# Shaping a nanobody against aspartate 1-decarboxylase

Aspartate 1-decarboxylase is a bacterial enzyme that makes β-alanine, a precursor of pantothenate. The site considered here consists mainly of a helix and the strand and tail at the target's C-terminus.

Target sequence: MFRVMCKSKITGASITDKKLYYDGSIGIDKRVIELADILPGEQVHVLNVNNGERFTTYVIEEAPNSGKIILYGPAARMGEEGDELVILSYCMLSPEKCEKFKYKVARLSKQNKIFRAK

Starting nanobody: ELQLVESGGGLVQAGGSLTVSCAASGRTLDDSARGWSRQAPGKERELVAGIFRKDITDYADSVKGRFTISRDNAKNTLYLQMNSLKPEDTAMYYCAADDEGVTVFDLDDDDAYWGQGTQVTVSG

Modelled complex:
């Protein structure tokens, strides 16, 4: 038996752009996904704080330190520029490995920066 | 059991330099997130510098260009090199480490381990 556990969480993220006519994904600043331990191509659940939508997509990387978070394709229907997102990824663990498992968190500040701005 | 011990604080003249250290024992921290915060008299505690997975670093605007965070994983030790010190940098400096997979870039992180602090005083 395996449990599906939250492995990574990005909070405080803001959508910076949308590109409806593209095959669906979410583009995320490379430094952000490295901090959160998310690989390009990894499946993520995206929750929009502003409208309550929840959807699943995969990650592609954007330039490091760009602050970009971009909804591509059908995902572009799920939010507007400036909306705040929670982005989650999951892993499968045996019950024995779940006991002390801790997920990794990247909390973003204004303009999707890693450190909390003054 | 993880223990964090800060050292290297003291009195220094304005414009001077000081390095504070944080030795960790009881567990190897490797590429876990670590950081420094400070609390000046009469002020709220603030994050100063963080070092994260893959040696990603970031700094508070007030110290950018003057302070450098680094680590030596072989010694399980975190450093903060402070240059061009100002009286405004006078504070108790605390180191932090995450609790396996939790970052310490957020002051409200309940799972982070904190040291007891080392006092840095910059006279003008």
């Amino acid at each position: 038996m395996f449990r599906v556990m939250c492995k990574s969480k990005i909070t405080g993220a803001s959508i910076t752009d949308k590109k409806l006519y593209y095959d669906g994904s979410i583009g995320i600043d490379k430094r952000v996904i490295e901090l959160a331990d998310i690989l390009p191509g990894e499946q993520v659940h995206v929750l929009n704080v502003n409208n309550g939508e929840r959807f699943t997509t995969y990650v592609i990387e954007e330039a490091p330190n760009s602050g970009k978070i971009i909804l591509y394709g059908p995902a572009a229907r799920m939010g507007e520029e400036g909306d705040e997102l929670v982005i989650l990824s999951y892993c499968m663990l045996s019950p024995e490995k779940c006991e002390k498992f801790k997920y990794k968190v990247a909390r973003l500040s204004k303009q999707n920066k890693i450190f909390r701005a003054k | 059991e993880l223990q964090l011990v800060e050292s290297g604080g003291g009195l220094v003249q304005a414009g001077g330099s000081l390095t504070v250290s944080c030795a960790a024992s009881g567990r190897t921290l490797d590429d876990s997130a670590r950081g420094w915060s400070r609390q000046a008299p009469g002020k709220e505690r603030e994050l100063v510098a963080g070092i994260f997975r893959k040696d990603i670093t970031d700094y508070a605007d007030s110290v950018k260009g003057r302070f450098t965070i680094s680590r030596d994983n072989a010694k399980n030790t975190l450093y903060l090199q402070m240059n061009s010190l100002k009286p405004e940098d006078t504070a108790m400096y605390y180191c932090a480490a995450d609790d396996e997979g939790v970052t310490v870039f957020d002051l409200d992180d309940d799972d982070a381990y904190w040291g007891q602090g080392t006092q840095v005083t910059v006279s003008g």

None of these binders has been made or tested: all structures and binding effects are computed.

Each candidate mutates the template, meaning the best design so far. Mutations are always in the binder, and numbering runs sequentially along each chain rather than following an antibody scheme.

## 1. What do D58E and E100Y do?

Prediction: The pair is computed to be favorable and gives a new template.

The starting nanobody cannot be placed reliably on the target. Now E58 in CDR2 forms a salt bridge with target R31 and rests against I114 and F115, perhaps helped by glutamate's extra reach. Y100 in CDR3 only grazes target Y103. Neither mutation can be credited alone.

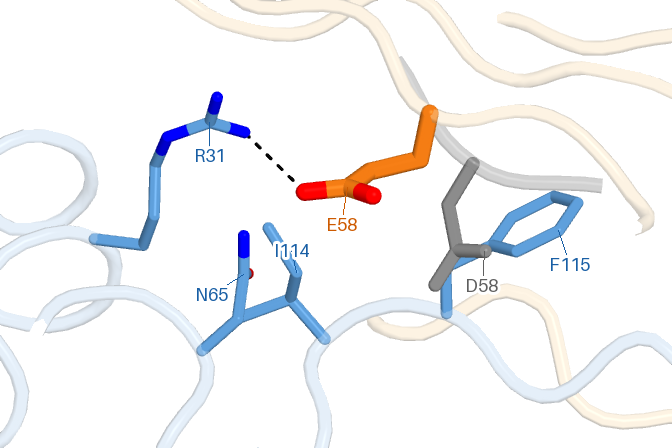
D58E near target R31, I114 and F115, with the old side chain gray, the new one orange and target residues blue. These views use one predicted model apiece and draw its polar contacts as dashes; the text goes by what most predictions agree on, which may be fewer bonds.

## 2. How does L107I fare?

Prediction: This mutation is predicted to improve binding and is kept.

In CDR3, L107 hardly reaches target A117. I107 lies against A117 and K118 and makes a backbone hydrogen bond with R116. Isoleucine's branching favors extended backbones, which may help the loop pair with the target's tail.

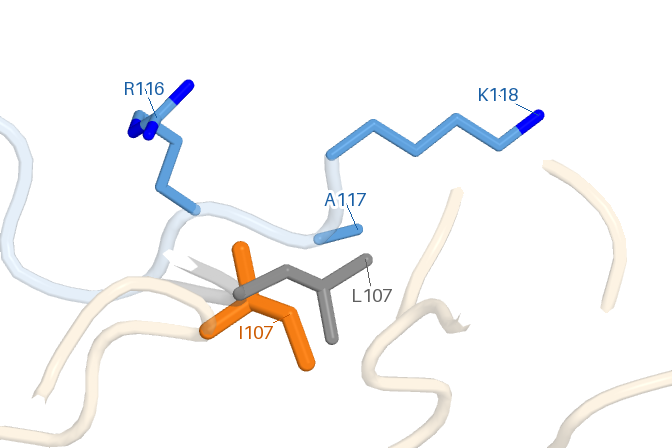
L107I beside target R116, A117 and K118.

## 3. What about T57E with V102L?

Prediction: Predicted affinity falls sharply, and the template stays.

In the template, T57 in CDR2 brushes target R31, and V102 in CDR3 leans on target R107. The candidate has no reliable placement, so its contacts cannot show which mutation is responsible.

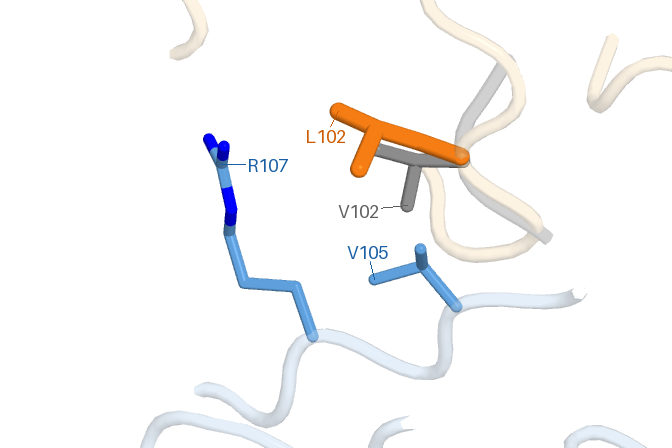
V102L near target V105 and R107.

## 4. What happens with V104T and F105L?

Prediction: The modelled interface improves greatly, and both CDR3 mutations are kept.

T104 retains valine's contacts with target A106, R107 and I114, while its hydroxyl adds a hydrogen bond to the R107 backbone. L105 keeps phenylalanine's backbone bond with target I114, adds another with R116 and packs against F115.

Elsewhere, binder T103 gains contact with target K104, while binder R53 loses its bond to target L35 and E58 loses its salt bridge. Closer pairing along CDR3 plausibly outweighs those losses.

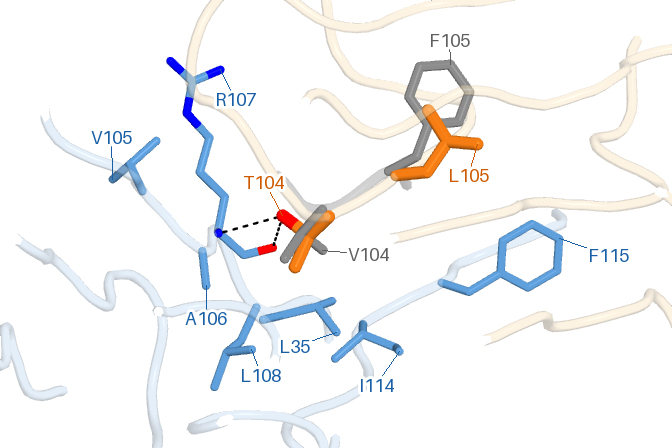
V104T and F105L among target A106, R107, I114 and F115.

## 5. How do D99P and T103L affect binding?

Prediction: They bring a predicted loss and are dropped.

Position 99 in CDR3 makes no lasting target contact as either residue. T103 hydrogen-bonds through its side chain to the backbones of target L35 and V105. Leucine preserves the packing and main-chain pairing but has no hydroxyl for those bonds, a likely cost.

Binder E58 regains its salt bridge, but D31 loses one with target K104.

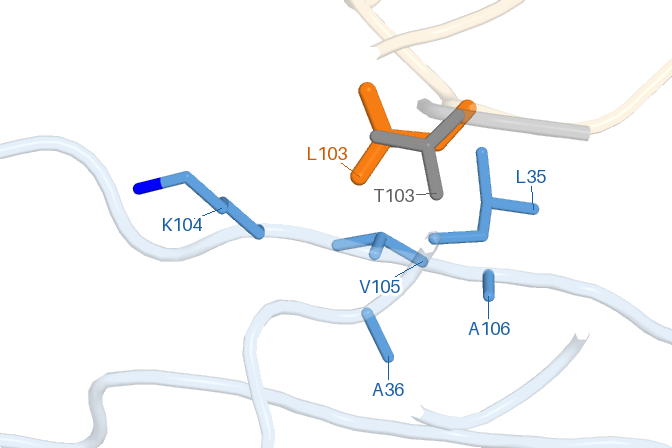
T103L near target L35, K104 and V105.

## 6. What if T103L is paired with F52L?

Prediction: This combination is computed to be strongly unfavorable, so the template stands.

Position 103 again loses its hydroxyl bonds. In CDR2, F52 touches target L35, I114 and F115, whereas the smaller leucine misses F115. The aromatic ring may be needed to span this hydrophobic patch. Framework E46 also loses its salt bridge with target K118.

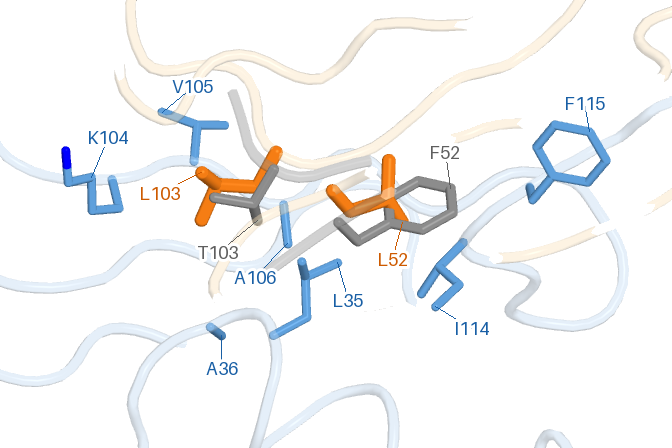
T103L and F52L with target L35, V105, I114 and F115.

## 7. What comes of D98A and V102I?

Prediction: Predicted affinity rises, and both CDR3 mutations enter the template.

D98 only skims target R107, and alanine makes no persistent contact. I102 keeps valine's packing against target R107 and also reaches V105. The extra hydrophobic contact could explain the gain, though removing the aspartate may contribute.

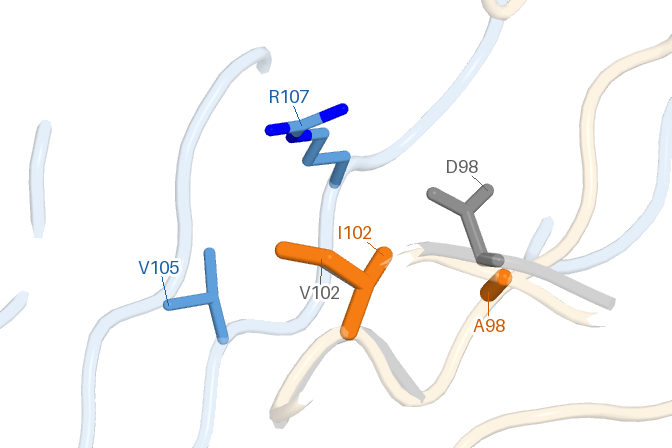
V102I and D98A near target V105 and R107.

## 8. How do D108G and D109Y fare?

Prediction: The modelled interface deteriorates, and neither is kept.

These CDR3 aspartates form salt bridges, D108 with target R116 and D109 with target R107. Glycine gives up its contact, and tyrosine touches R107 without balancing its charge. New CDR2 contacts with the target helix apparently fail to compensate.

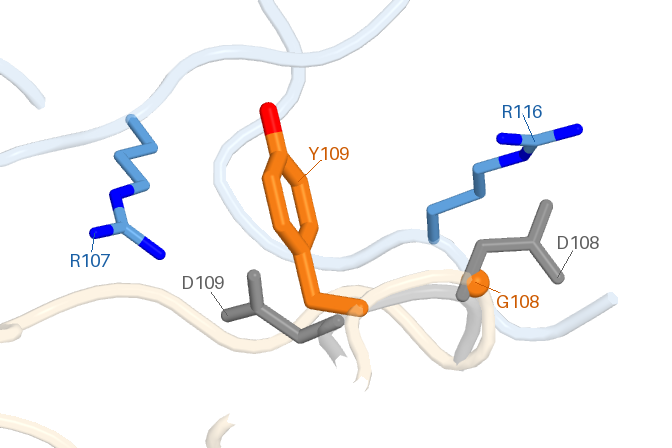
D109Y and D108G beside target R107 and R116.

## 9. What is the effect of E58D with T104F?

Prediction: A large predicted loss leaves the template in place.

E58 normally rests on target I114 and F115, while T104 bonds to the target R107 backbone. The candidate finds no convincing binding arrangement. Phenylalanine may crowd the threonine's niche, but shortening residue 58 could also matter.

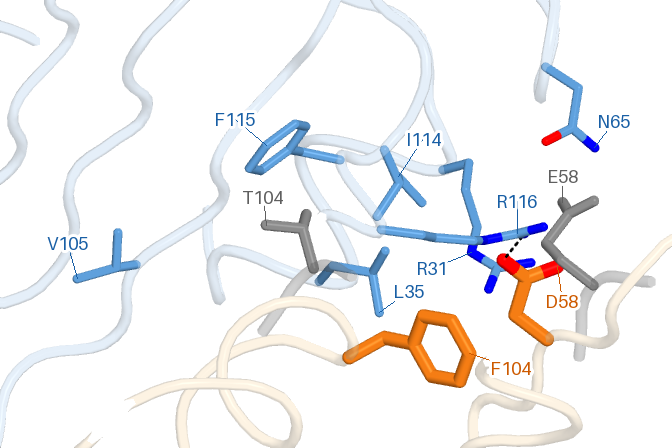
T104F and E58D near target R31, L35, I114 and F115.

## 10. What do I56Y and I107W change?

Prediction: They are predicted to impair binding severely and are discarded.

In the template, I56 in CDR2 contacts target R31 and E34, and I107 lies along the target's tail. Bulky aromatics might fit poorly at either spot, but the candidate's placement is too uncertain to tell.

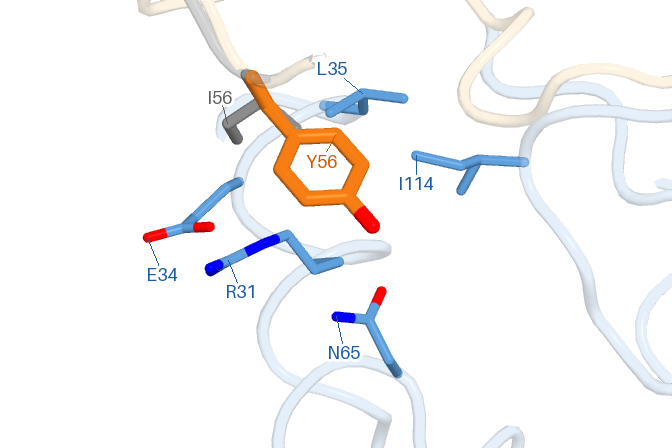
I56Y, laid onto the earlier design's pose, near target R31, E34 and L35.

## 11. What about F52R with T103F?

Prediction: Predicted affinity falls steeply, and the template is unchanged.

No dependable complex emerges. F52R puts a charge where the ring met target L35, I114 and F115, and T103F replaces a small hydrogen-bonding side chain with a large ring. Either could disrupt the fit.

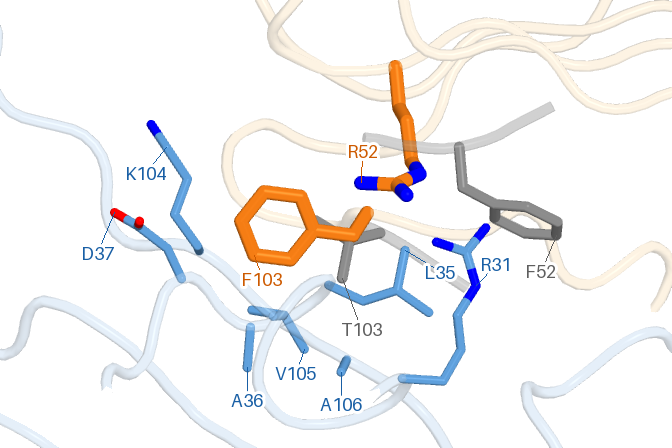
T103F and F52R among target L35, V105 and neighboring residues.

## 12. How do Y59F and L105N play out?

Prediction: The modelled interface deteriorates badly, so both are dropped.

Position 59 in CDR2 makes only glancing contact with target F115 either way. N105 loses leucine's F115 packing and main-chain pairing with I114 and R116. It instead contacts target L35 and A106 and bonds to the backbones of R107 and I114.

Neighboring binder residues gain new partners too, suggesting that CDR3 shifts into a less suitable alignment.

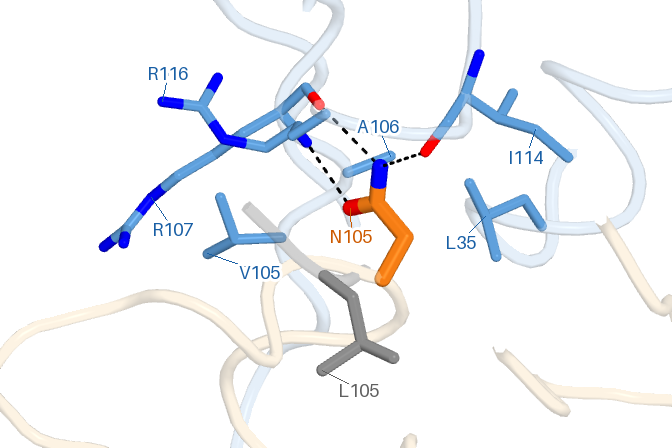
L105N, with the old binder laid onto the new pose, near target L35, A106, R107 and I114.

## 13. What does G101F do?

Prediction: Predicted binding is essentially unchanged, and the template keeps glycine.

Both residues make the same backbone hydrogen bond from CDR3 to target V105. The ring adds contact with target Y103, and binder D30 gains a salt bridge with target K102. The contacts do not explain why these additions bring no benefit.

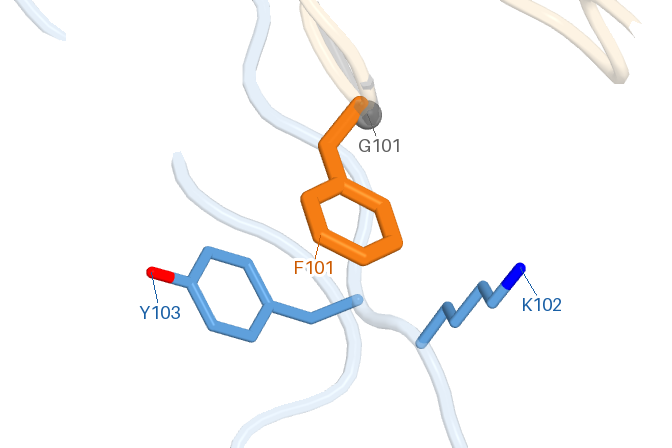
G101F beside target K102 and Y103.

## 14. How does D106E compare?

Prediction: It is computed to be highly unfavorable and is not kept.

D106 in CDR3 hydrogen-bonds to target S109 and both packs against and forms a salt bridge with R116. Glutamate retains only the salt bridge. With charge unchanged, the extra length probably spoils the local geometry.

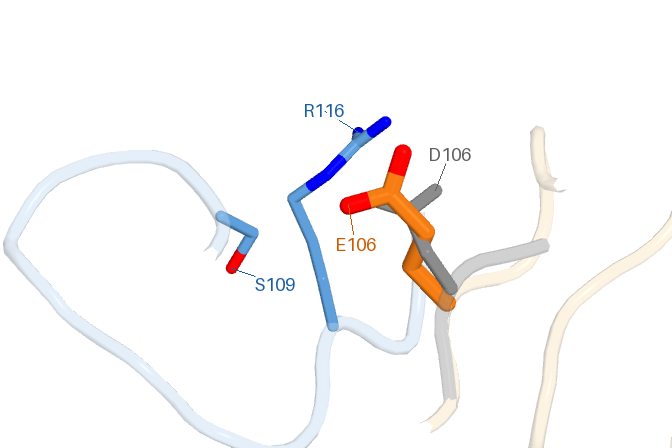
D106E with target S109 and R116.

## 15. What happens with D109E?

Prediction: The predicted loss is large, and aspartate stays.

Binder D109 forms a salt bridge with target R107. Glutamate could do so in principle, yet the nanobody no longer settles into a credible position. Length may matter, though the contacts cannot account for so large an effect.

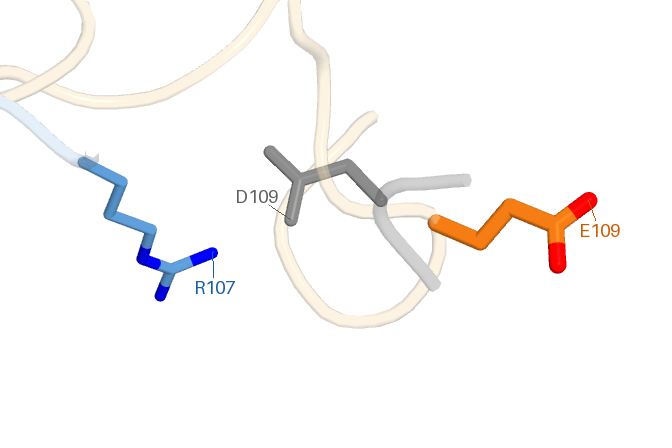
D109E, laid onto the earlier design's pose, beside target R107.

## 16. What if D106E comes with D108S?

Prediction: Predicted affinity falls far below that of the template, which is retained.

E106 now scarcely meets target S109, and S108 has no stable target contact. Both aspartates' salt bridges to target R116 are gone, probably adding to the poor fit of glutamate.

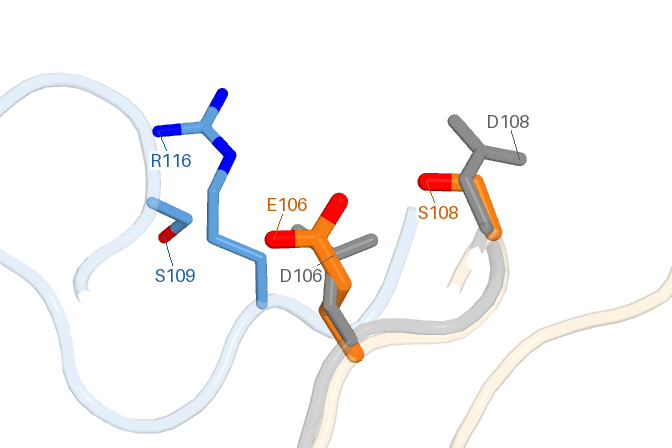
D106E and D108S near target S109 and R116.

## 17. What do T104D and D106N bring?

Prediction: The pair is predicted to impair binding greatly and is set aside.

D104 gains salt bridges with target R107 and R116, but loses threonine's bond to the R107 backbone and its packing against A106 and I114. N106 still touches target R116, without the salt bridge or S109 hydrogen bond. New charge pairs seem a poor substitute for the original fit.

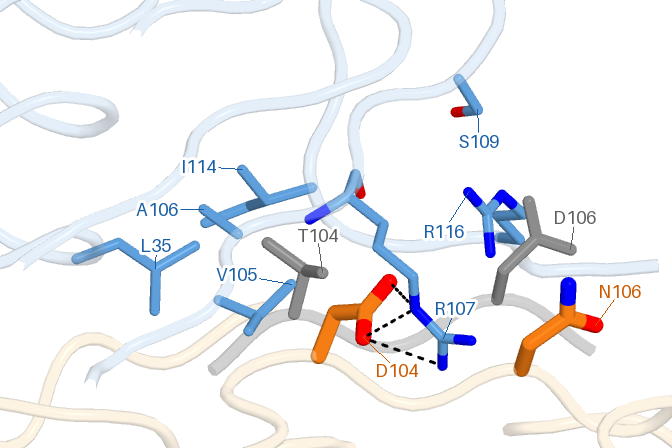
T104D and D106N among target A106, R107, S109, I114 and R116.

## 18. How do Y59W and D106R fare?

Prediction: They are computed to be unfavorable, and the template holds.

W59, like tyrosine, only brushes target F115. R106 packs against target R107, S109 and R116, but loses aspartate's polar bonds and places a positive charge near R107. Repulsion may contribute, yet D106E fares worse, so charge alone cannot explain this position.

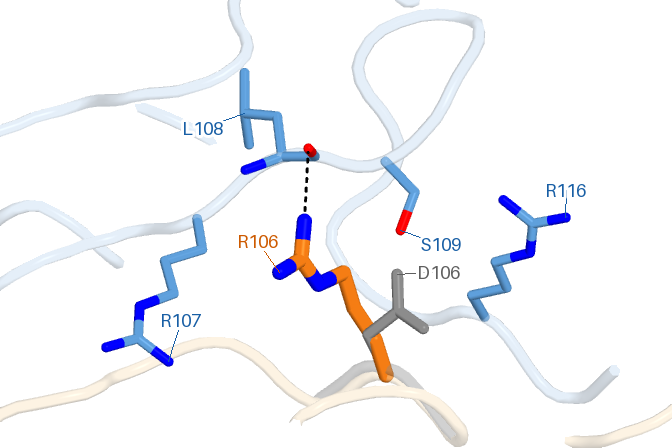
D106R near target R107, S109 and R116.

## The resulting design

Candidate 7 is the best overall, with a large predicted gain over the start and a confidently modelled interface. It carries D58E, D98A, E100Y, V102I, V104T, F105L and L107I.

Final sequence: ELQLVESGGGLVQAGGSLTVSCAASGRTLDDSARGWSRQAPGKERELVAGIFRKDITEYADSVKGRFTISRDNAKNTLYLQMNSLKPEDTAMYYCAAADYGITTLDIDDDDAYWGQGTQVTVSG

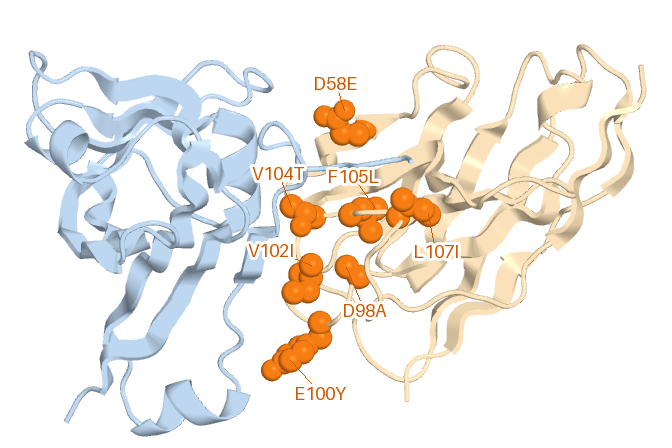
The final complex, with the target pale blue, the binder pale orange and side chains that differ from the start as orange spheres.

## What this target wants from a binder

The predictions favor a CDR3 that runs along the target's strand and tail, with binder G101, T103, L105 and I107 pairing backbone to backbone with target V105, I114 and R116. Isoleucine suits binder positions 102 and 107, and leucine suits 105. Threonines at 103 and 104 combine compact packing with hydrogen bonds to the target backbone. Position 101 tolerates a ring without benefiting.

Around this core, the models favor acidic side chains facing the target's basic ones: binder D106 and D108 meet target R116, D109 and D111 meet R107, D31 meets K104, and E46 meets K118. In CDR2, F52 and E58 cover the hydrophobic patch formed by target L35, I114 and F115, while R53 and I56 engage the helix.

The clearest predicted warning is against lengthening binder D106 or D109 to glutamate. Paired mutations also argue, less directly, against replacing F52, D108 or either threonine, making position 105 polar, or putting large aromatics at 56 and 107.